# Designing a minibinder against Schizosaccharomyces pombe Atg8

The target is Autophagy-related protein 8 (Atg8) from Schizosaccharomyces pombe.

Target sequence: MRSQFKDDFSFEKRKTESQRIREKYPDRIPVICEKVDKSDIAAIDKKKYLVPSDLTVGQFVYVIRKRIKLSPEKAIFIFIDEILPPTAALMSTIYEEHKSEDGFLYITYSGENTFG

Starting binder sequence: NYIKDMIDLLMELADKLESKELKAEYWADVYSLESMYREIEERRGEGKENYRERLEELMDMIEETYEELIEELENQ

Predicted complex (target, then binder):
């Protein structure tokens, strides 16, 4: 799976940006959130997020649902390193375990649950 | 400068929101505004009309975000 943000910006630019953000806002988690290419769910208008360190995964899902204006009856799933994280996990814990070398946490979302 | 100061103010206002979800939403919105400002300044030499138009658009978005944040803060 390919990140459009990584395609659009060099590693050096992404690392510089994450370092700037972490230096300016040390208690915020820098996140890149993108749609899985083949999902028919609505694409999000912004990829870059800053989230509170004590926001849960479930709360982040609520933020994404609201931004894409997803109907209440439709499912959404988020993936980090191609796995579905626990909804009760803190974004700060996920960040420390799964952040990219460039300093961003990469999250993808889909309308399909691909666990099998 | 005025735009940078306004963006910093928006971030301070968003930081006062009680809802973590709203905080994340507005932090993302303000981060986008900051990114736009930095990009506009990097491209300052690309044309006076284009630069002015993009700054006016940014200022409108800043004002809208400010009004939204004030309303949210008043309602909490």
């Amino acid at each position: 799976m390919r990140s459009q943000f990584k395609d659009d910006f060099s590693f050096e630019k992404r690392k510089t940006e994450s370092q700037r953000i972490r230096e300016k806002y040390p208690d915020r988690i820098p996140v890149i959130c993108e749609k899985v290419d083949k999902s028919d769910i609505a694409a999000i208008d912004k990829k870059k997020y800053l989230v509170p360190s004590d926001l849960t995964v479930g709360q982040f899902v609520y933020v994404i649902r609201k931004r894409i204006k997803l109907s209440p009856e439709k499912a959404i799933f988020i993936f980090i390193d191609e796995i579905l994280p626990p909804t009760a996990a803190l974004m700060s814990t996920i960040y420390e375990e799964h952040k990219s070398e460039d300093g961003f946490l990469y999250i993808t979302y889909s309308g399909e649950n691909t666990f099998g | 400068n005025y735009i940078k100061d306004m963006i910093d103010l928006l971030m301070e206002l968003a930081d006062k929101l009680e809802s973590k979800e709203l905080k994340a939403e507005y932090w993302a919105d303000v981060y986008s505004l900051e990114s736009m400002y930095r990009e506009i300044e990097e491209r300052r030499g690309e044309g006076k009309e284009n630069y002015r138009e993009r700054l006016e658009e940014l200022m409108d978005m800043i004002e809208e975000t400010y009004e939204e944040l004030i309303e949210e803060l008043e309602n909490q």

Every structure and every verdict on binding here is a computed prediction, not a measurement.

## Mutant 1

What does E21Y+E34W+S35Q+R38W do to the starting binder?

Result: It is predicted to destabilize the complex, so the starting binder remains the template, the best design so far and the basis of the next mutant. The tryptophans pack against the target but give up salt bridges, from binder E34 to target R20 and K24 and from binder R38 to target E17. Binder positions 21 and 35 lose hydrogen bonds to target Q59 and K48, although Q35 finds target E17. Lost polar pairing is a plausible cause, but no single mutation can be blamed.

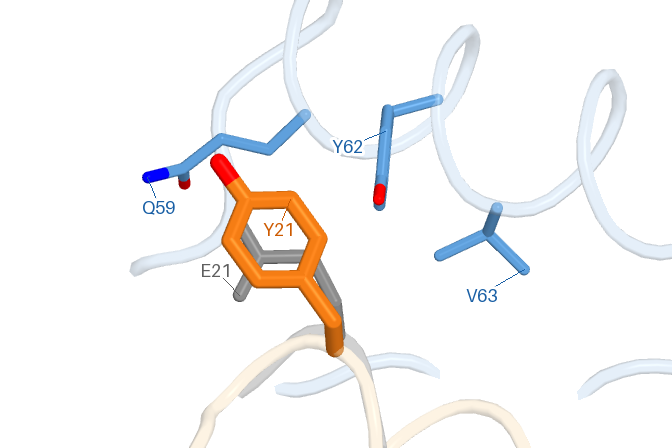
E21Y beside target Q59, Y62 and V63, with the old side chain gray, the new one orange and target residues blue. Each close-up shows one of several predicted models, with close polar atoms joined by dashes; the discussion ignores those that don't recur across predictions.

## Mutant 2

How does K20R+R38Q compare with the template?

Result: The pair is predicted to destabilize the complex and is dropped. Binder R20 keeps the lysine's salt bridge to target D54 and adds packing on target L55. Binder Q38, however, loses the salt bridge to target E17 and only grazes the surface, which seems the likelier cost.

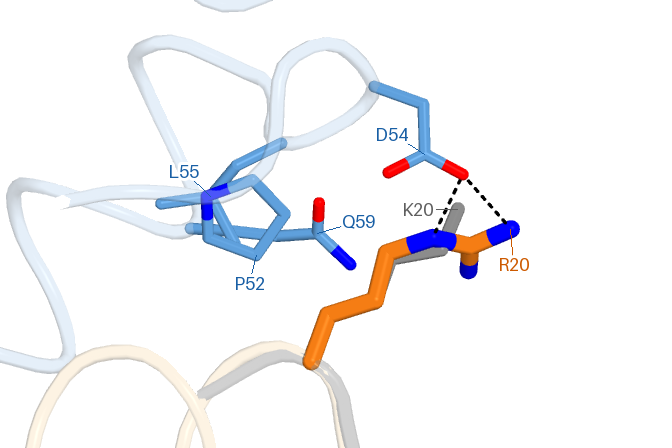
K20R with target P52, D54, L55 and Q59.

## Mutant 3

What happens with A24E+Y31D?

Result: A large destabilization is predicted, and the template stays. In the template, binder A24 rests on target V51, while binder Y31 hydrogen-bonds to target E17 and packs against target I21, K48 and L50. The mutant cannot be placed reliably, so its contacts are unknown. Burying carboxylates in these largely nonpolar sites is probably costly.

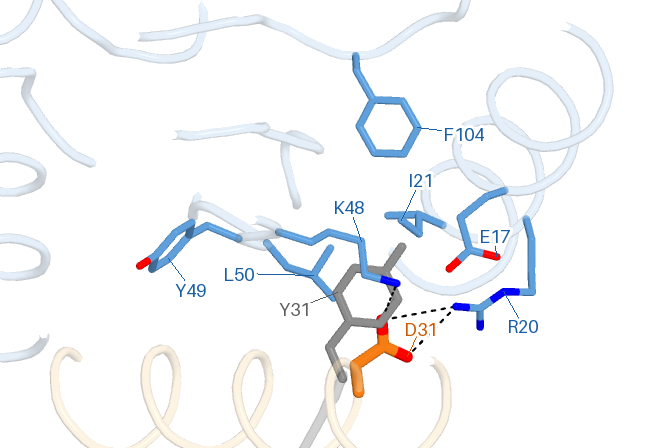
Y31D among target E17, I21, K48, L50 and their neighbors.

## Mutant 4

What is the effect of W27Y+S35T?

Result: These mutations are predicted to stabilize the complex, and both enter the template. Binder Y27 covers the same target residues as the tryptophan (R28, L50, V51 and P52) with a smaller ring. Binder T35 keeps the serine's hydrogen bond to target K48 and adds packing there, plausibly through its extra methyl group. Either change, or both, could supply the gain.

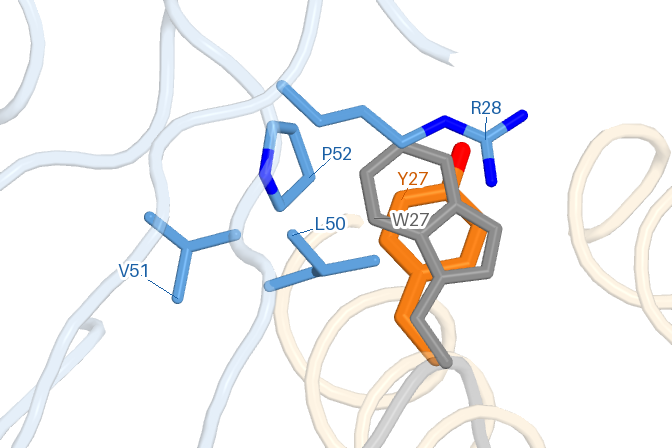
W27Y against target R28, L50, V51 and P52.

## Mutant 5

How does Y2I+L22I+S32E+E34D fare?

Result: It is predicted to destabilize the complex slightly and is not kept. Binder E32 gains salt bridges to target K46 and R67. The shorter binder D34 still pairs with target R20, but loses target K24 and sits near the like-charged target E17, whose bridge to binder R38 also breaks. These losses may just outweigh the gains. Neither new isoleucine makes lasting contact with the target.

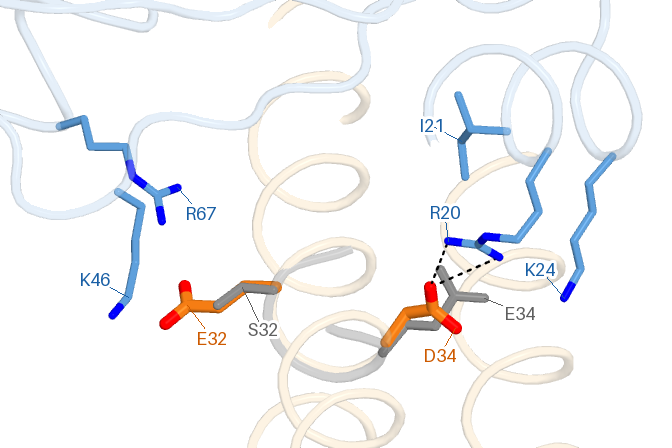
E34D and S32E with target R20, I21, K24, K46 and R67.

## Mutant 6

What does T35D do alone?

Result: The prediction is that it destabilizes the complex, so threonine stays. Binder T35 hydrogen-bonds to target K48 and packs against it. Aspartate forms a salt bridge with that lysine but also lies near target E17. Repulsion from this acidic neighbor may explain why a neutral hydroxyl suits the site better.

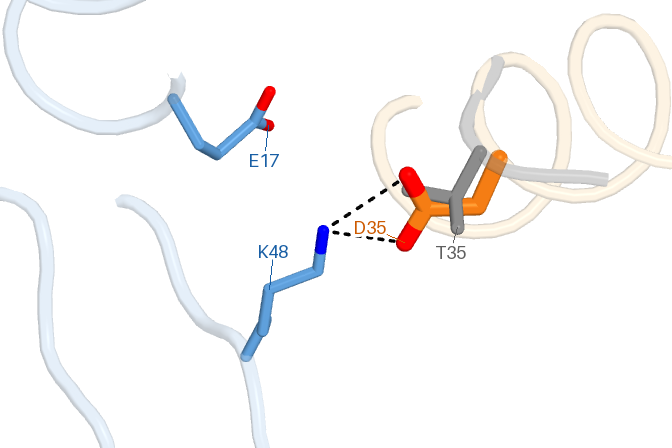
T35D near target E17 and K48.

## Mutant 7

What follows from Y27D?

Result: Y27D is predicted to destabilize the complex and is set aside. Binder D27 gains a salt bridge to target R28 and still touches target L50, but it no longer reaches target V51 or P52. The ring's broad nonpolar contact appears to be worth more than the new charge pair.

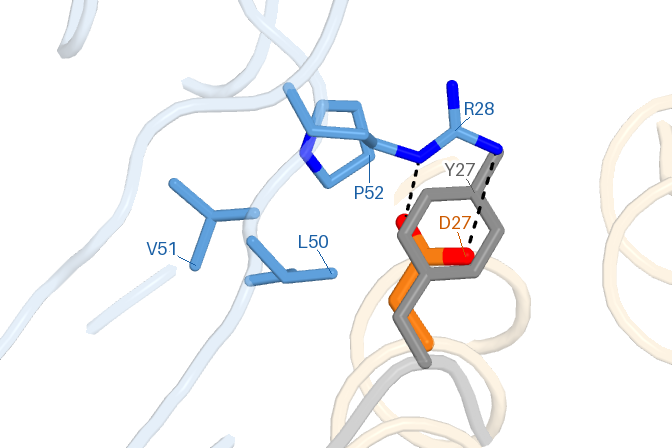
Y27D beside target R28, L50, V51 and P52.

## Mutant 8

How does the complex respond to E21I?

Result: Its predicted stability is essentially unchanged, and the template keeps E21. Binder I21 gives up the hydrogen bond to target Q59 and contact with target V63, while still packing on target Q59 and Y62. Binder K20 gains a hydrogen bond to the backbone of target D54. The glutamate's polar contact seems replaceable.

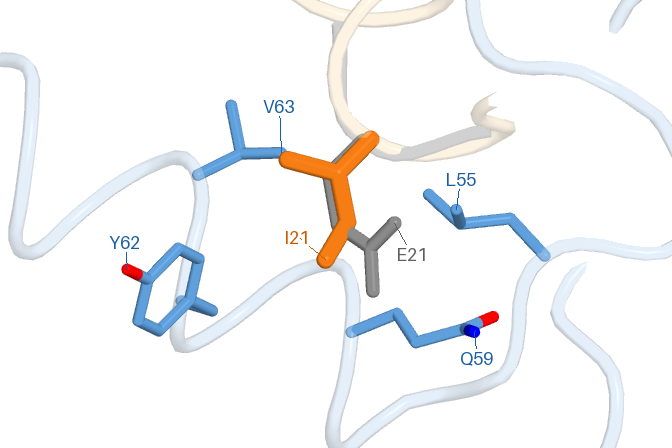
E21I with target L55, Q59, Y62 and V63.

## Mutant 9

What comes of Y27D+E34Y?

Result: Together they are predicted to destabilize the complex greatly, and neither is kept. Binder D27 again loses target V51 and P52. Binder Y34 trades salt bridges to target R20 and K24 for packing on target I21 and K24, and binder R38 loses its bridge to target E17. The drop exceeds that of Y27D alone, suggesting that the charged network around binder E34 matters.

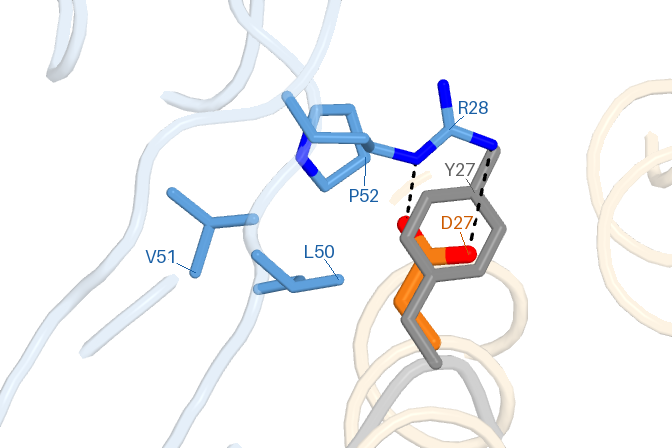
Y27D with target R28, L50, V51 and P52.

## Mutant 10

What does E21V+A24M+S32D+T35D change?

Result: This set is predicted to destabilize the complex, leaving the template as it is. Binder A24 only brushes the target, whereas M24 lies against target Y49, V51, P52, F60 and V63. Binder D32 adds a salt bridge to target K46, and binder V21 keeps its packing but loses the hydrogen bond to target Q59. T35D, unfavorable alone, again puts an acid near target E17 and may account for the loss.

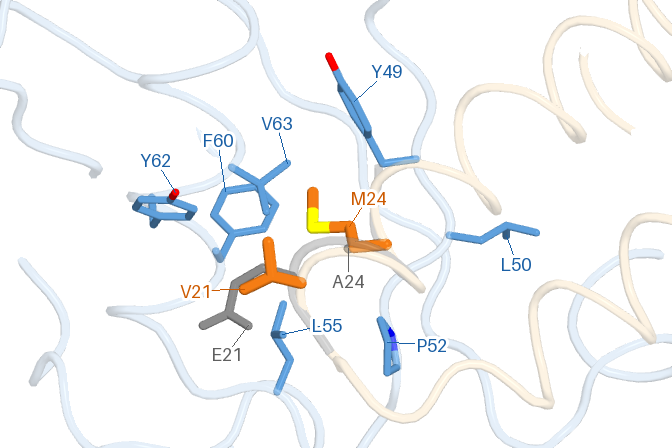
A24M and E21V among target Y49, L50, P52, L55, F60, Y62 and V63.

## Mutant 11

What about A24H by itself?

Result: It is predicted to destabilize the complex severely, so alanine remains. Where the alanine makes only light contact, binder H24 meets target Y49, V51, P52, L55, F60 and V63, and binder Y27 loses target V51. A bulky, polar ring probably fits poorly in this hydrophobic patch, however much of it the ring touches.

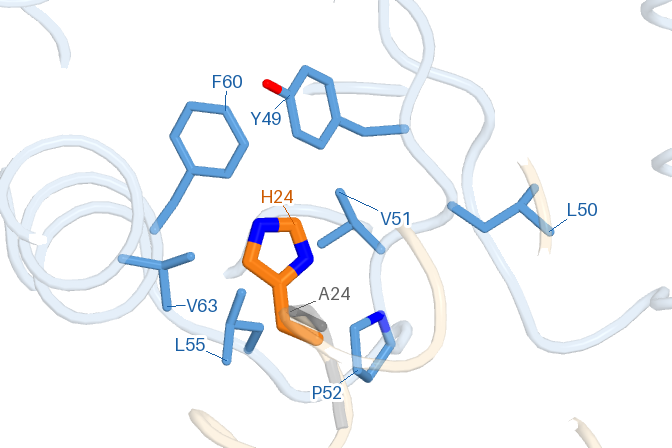
A24H among target Y49, L50, V51, P52, L55, F60 and V63.

## Mutant 12

Where does K23V+Y27W lead?

Result: The predicted effect is to destabilize the complex, and the template is retained. Binder V23 touches target P52 as the lysine does, and binder W27 meets the same residues as the tyrosine. Elsewhere, packing is lost between binder M11 and target R28 and between binder T35 and target K48. Contacts at the mutated positions do not explain the outcome.

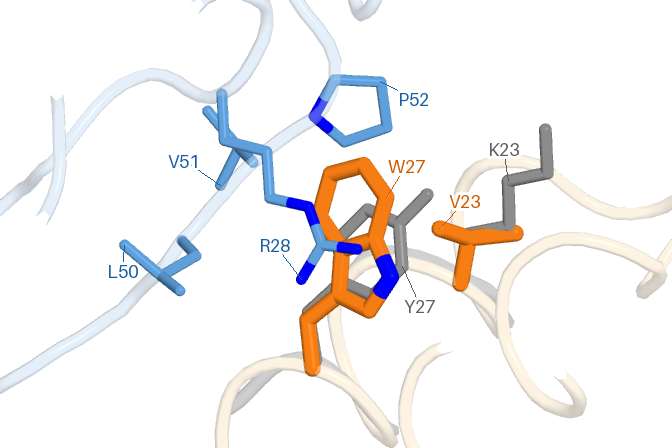
Y27W and K23V beside target R28, L50, V51 and P52.

## Mutant 13

How does D8Y+A24H+Y31I+S32E affect the complex?

Result: It is predicted to destabilize it greatly and is discarded. No reliable binding arrangement emerges. The mutations remove the acid pairing binder D8 with target K24 and the ring joining binder Y31 to target E17, I21 and L50, and they add a charge where binder S32 meets target K46. A24H is very unfavorable alone, so the share of the others is unclear.

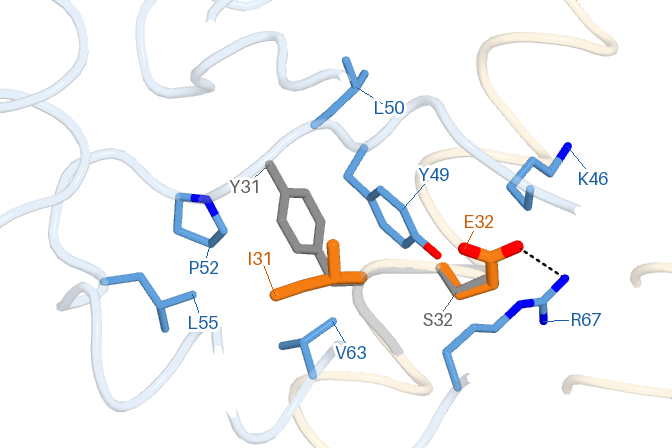
Y31I and S32E, with the old binder laid onto the new pose, near target K46, Y49, L50, P52, L55, V63 and R67.

## Mutant 14

What is the consequence of K20W?

Result: The tryptophan is predicted to destabilize the complex sharply, and lysine stays. Binder K20 forms a salt bridge with target D54, whereas W20 lies on target L55, Q59 and Y62. Neighboring binder E21 loses target Q59 and pairs with target K66. The new contacts apparently cannot repay the lost bridge and the local rearrangement.

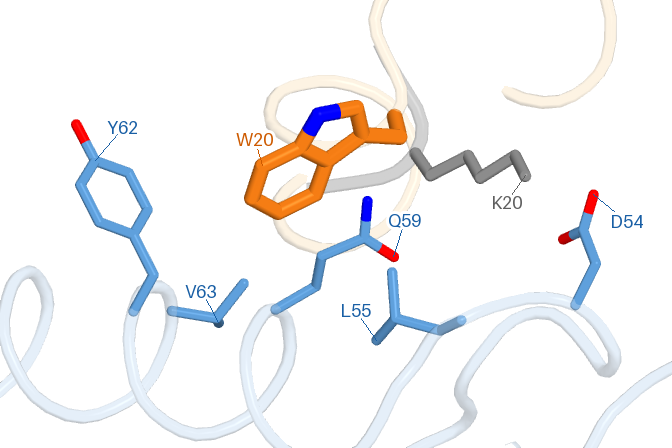
K20W with target D54, L55, Q59, Y62 and V63.

## Mutant 15

What does Y31W do?

Result: Y31W is predicted to stabilize the complex and joins the template. Binder W31 keeps the tyrosine's hydrogen bond to target E17 and its packing on target I21, K48, Y49 and L50, and it also reaches target P30 and F104. The larger indole probably fills this pocket more completely while still offering a hydrogen-bond donor.

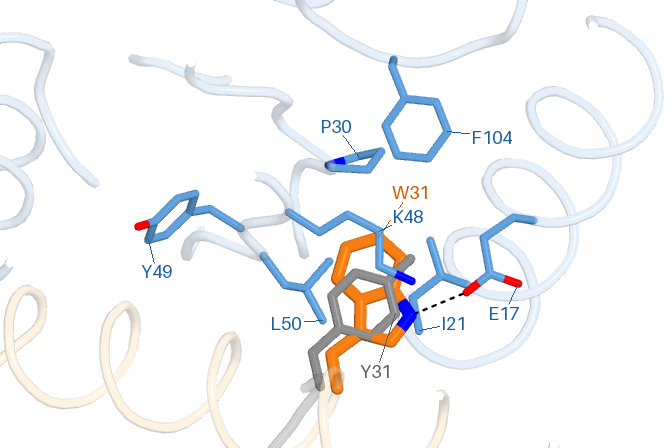
Y31W among target E17, I21, P30, K48, Y49, L50 and F104.

## Mutant 16

How does D15A+E21V+E25I+G45A compare?

Result: A slight stabilization is predicted, and all four mutations are carried forward. Binder V21 retains packing on target Q59, Y62 and V63 without the hydrogen bond. Binder I25 still touches target K66 but loses that salt bridge and contact with target V63. Binder A15 gives up the bridge to target R28, and binder A45 has no steady contact. The contacts do not explain the gain, though alanine's preference for helices might contribute.

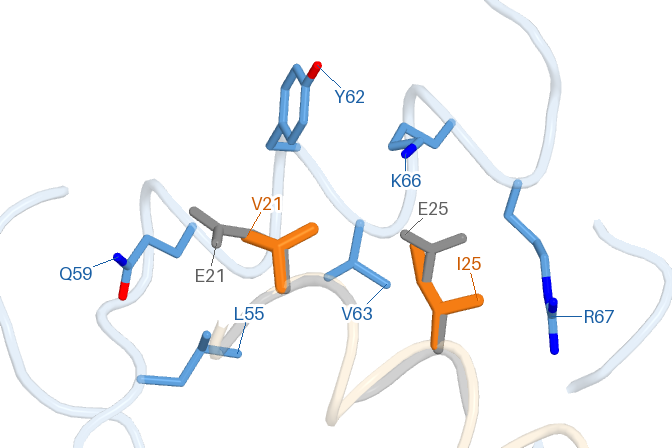
E21V and E25I near target L55, Q59, Y62, V63, K66 and R67.

## Mutant 17

What happens with I25E+M61E?

Result: The complex is predicted to be about as stable as before, so the template stands. Binder E25 regains its salt bridge to target K66, binder S32 adds a hydrogen bond to target K46, and binder position 61 stays out of the interface. The bridge seems to add little, perhaps because water competes for both charges.

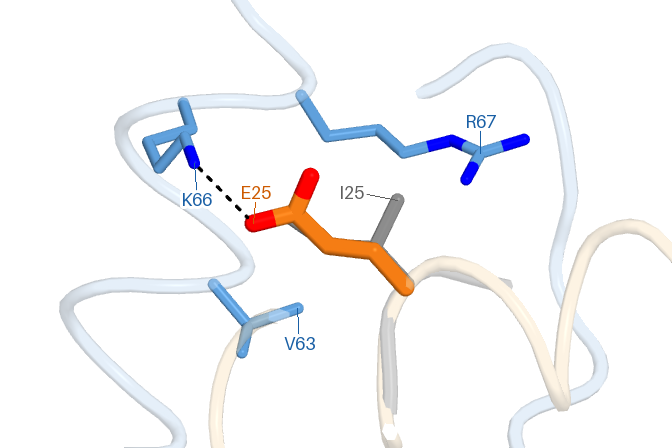
I25E beside target V63, K66 and R67.

## Mutant 18

What is the effect of M11Y+V21E+W31Y+R43S?

Result: The combination is predicted to destabilize the complex and is not adopted. Binder Y11 adds contact with target L50, binder E21 regains the hydrogen bond to target Q59 but loses target V63, and binder position 43 has no lasting contact either way. Binder Y31 falls short of target P30 and F104, the likeliest cost given mutant 15.

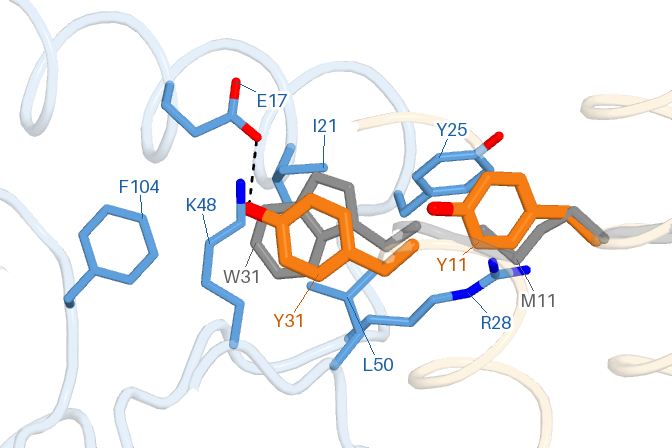
W31Y and M11Y with target E17, I21, Y25, R28, K48, L50 and F104.

## The final design and what the target wants

The best design is mutant 16, which carries D15A+E21V+E25I+W27Y+Y31W+S35T+G45A relative to the start. Its interface is confidently modelled, and the mutations together are predicted to stabilize the complex greatly.

Final binder sequence: NYIKDMIDLLMELAAKLESKVLKAIYYADVWSLETMYREIEERRAEGKENYRERLEELMDMIEETYEELIEELENQ

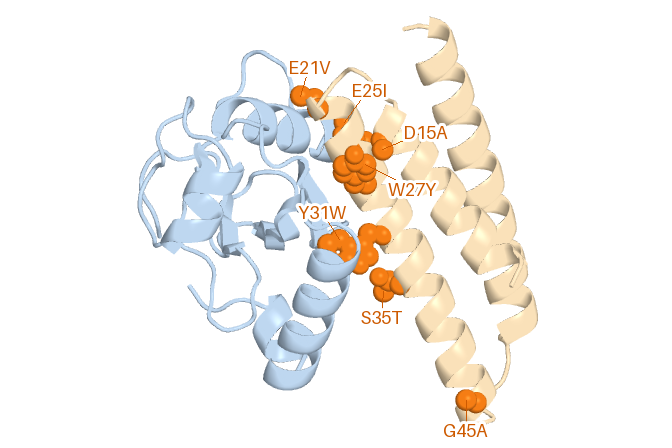
The whole final complex, with the target pale blue, the binder pale orange and side chains that differ from the start as orange spheres.

The predictions favor an interface carried by the binder's second helix and centered on two aromatic residues. Binder position 31 does best with tryptophan, which hydrogen-bonds to target E17 and reaches target P30 and F104. Binder position 27 favors a ring over target R28, L50 and P52. Tyrosine appears preferable to tryptophan there, although that exchange is never tested alone.

Around this core, the predictions favor binder K20 opposite target D54, a neutral T35 at target K48, and binder E34 and R38 paired with target R20 and E17, respectively. Binder position 24 does best as a small alanine, while positions 21 and 25 accept either glutamate or a branched nonpolar side chain.

The predictions argue against aspartate at binder position 27 or 35, histidine at 24 and tryptophan at 20. Combined mutants also caution against losing the ring at binder position 31 or putting aromatics at 34 and 38. An added salt bridge or extra packing is no guarantee of a predicted gain, particularly when it displaces an existing contact or brings like charges together.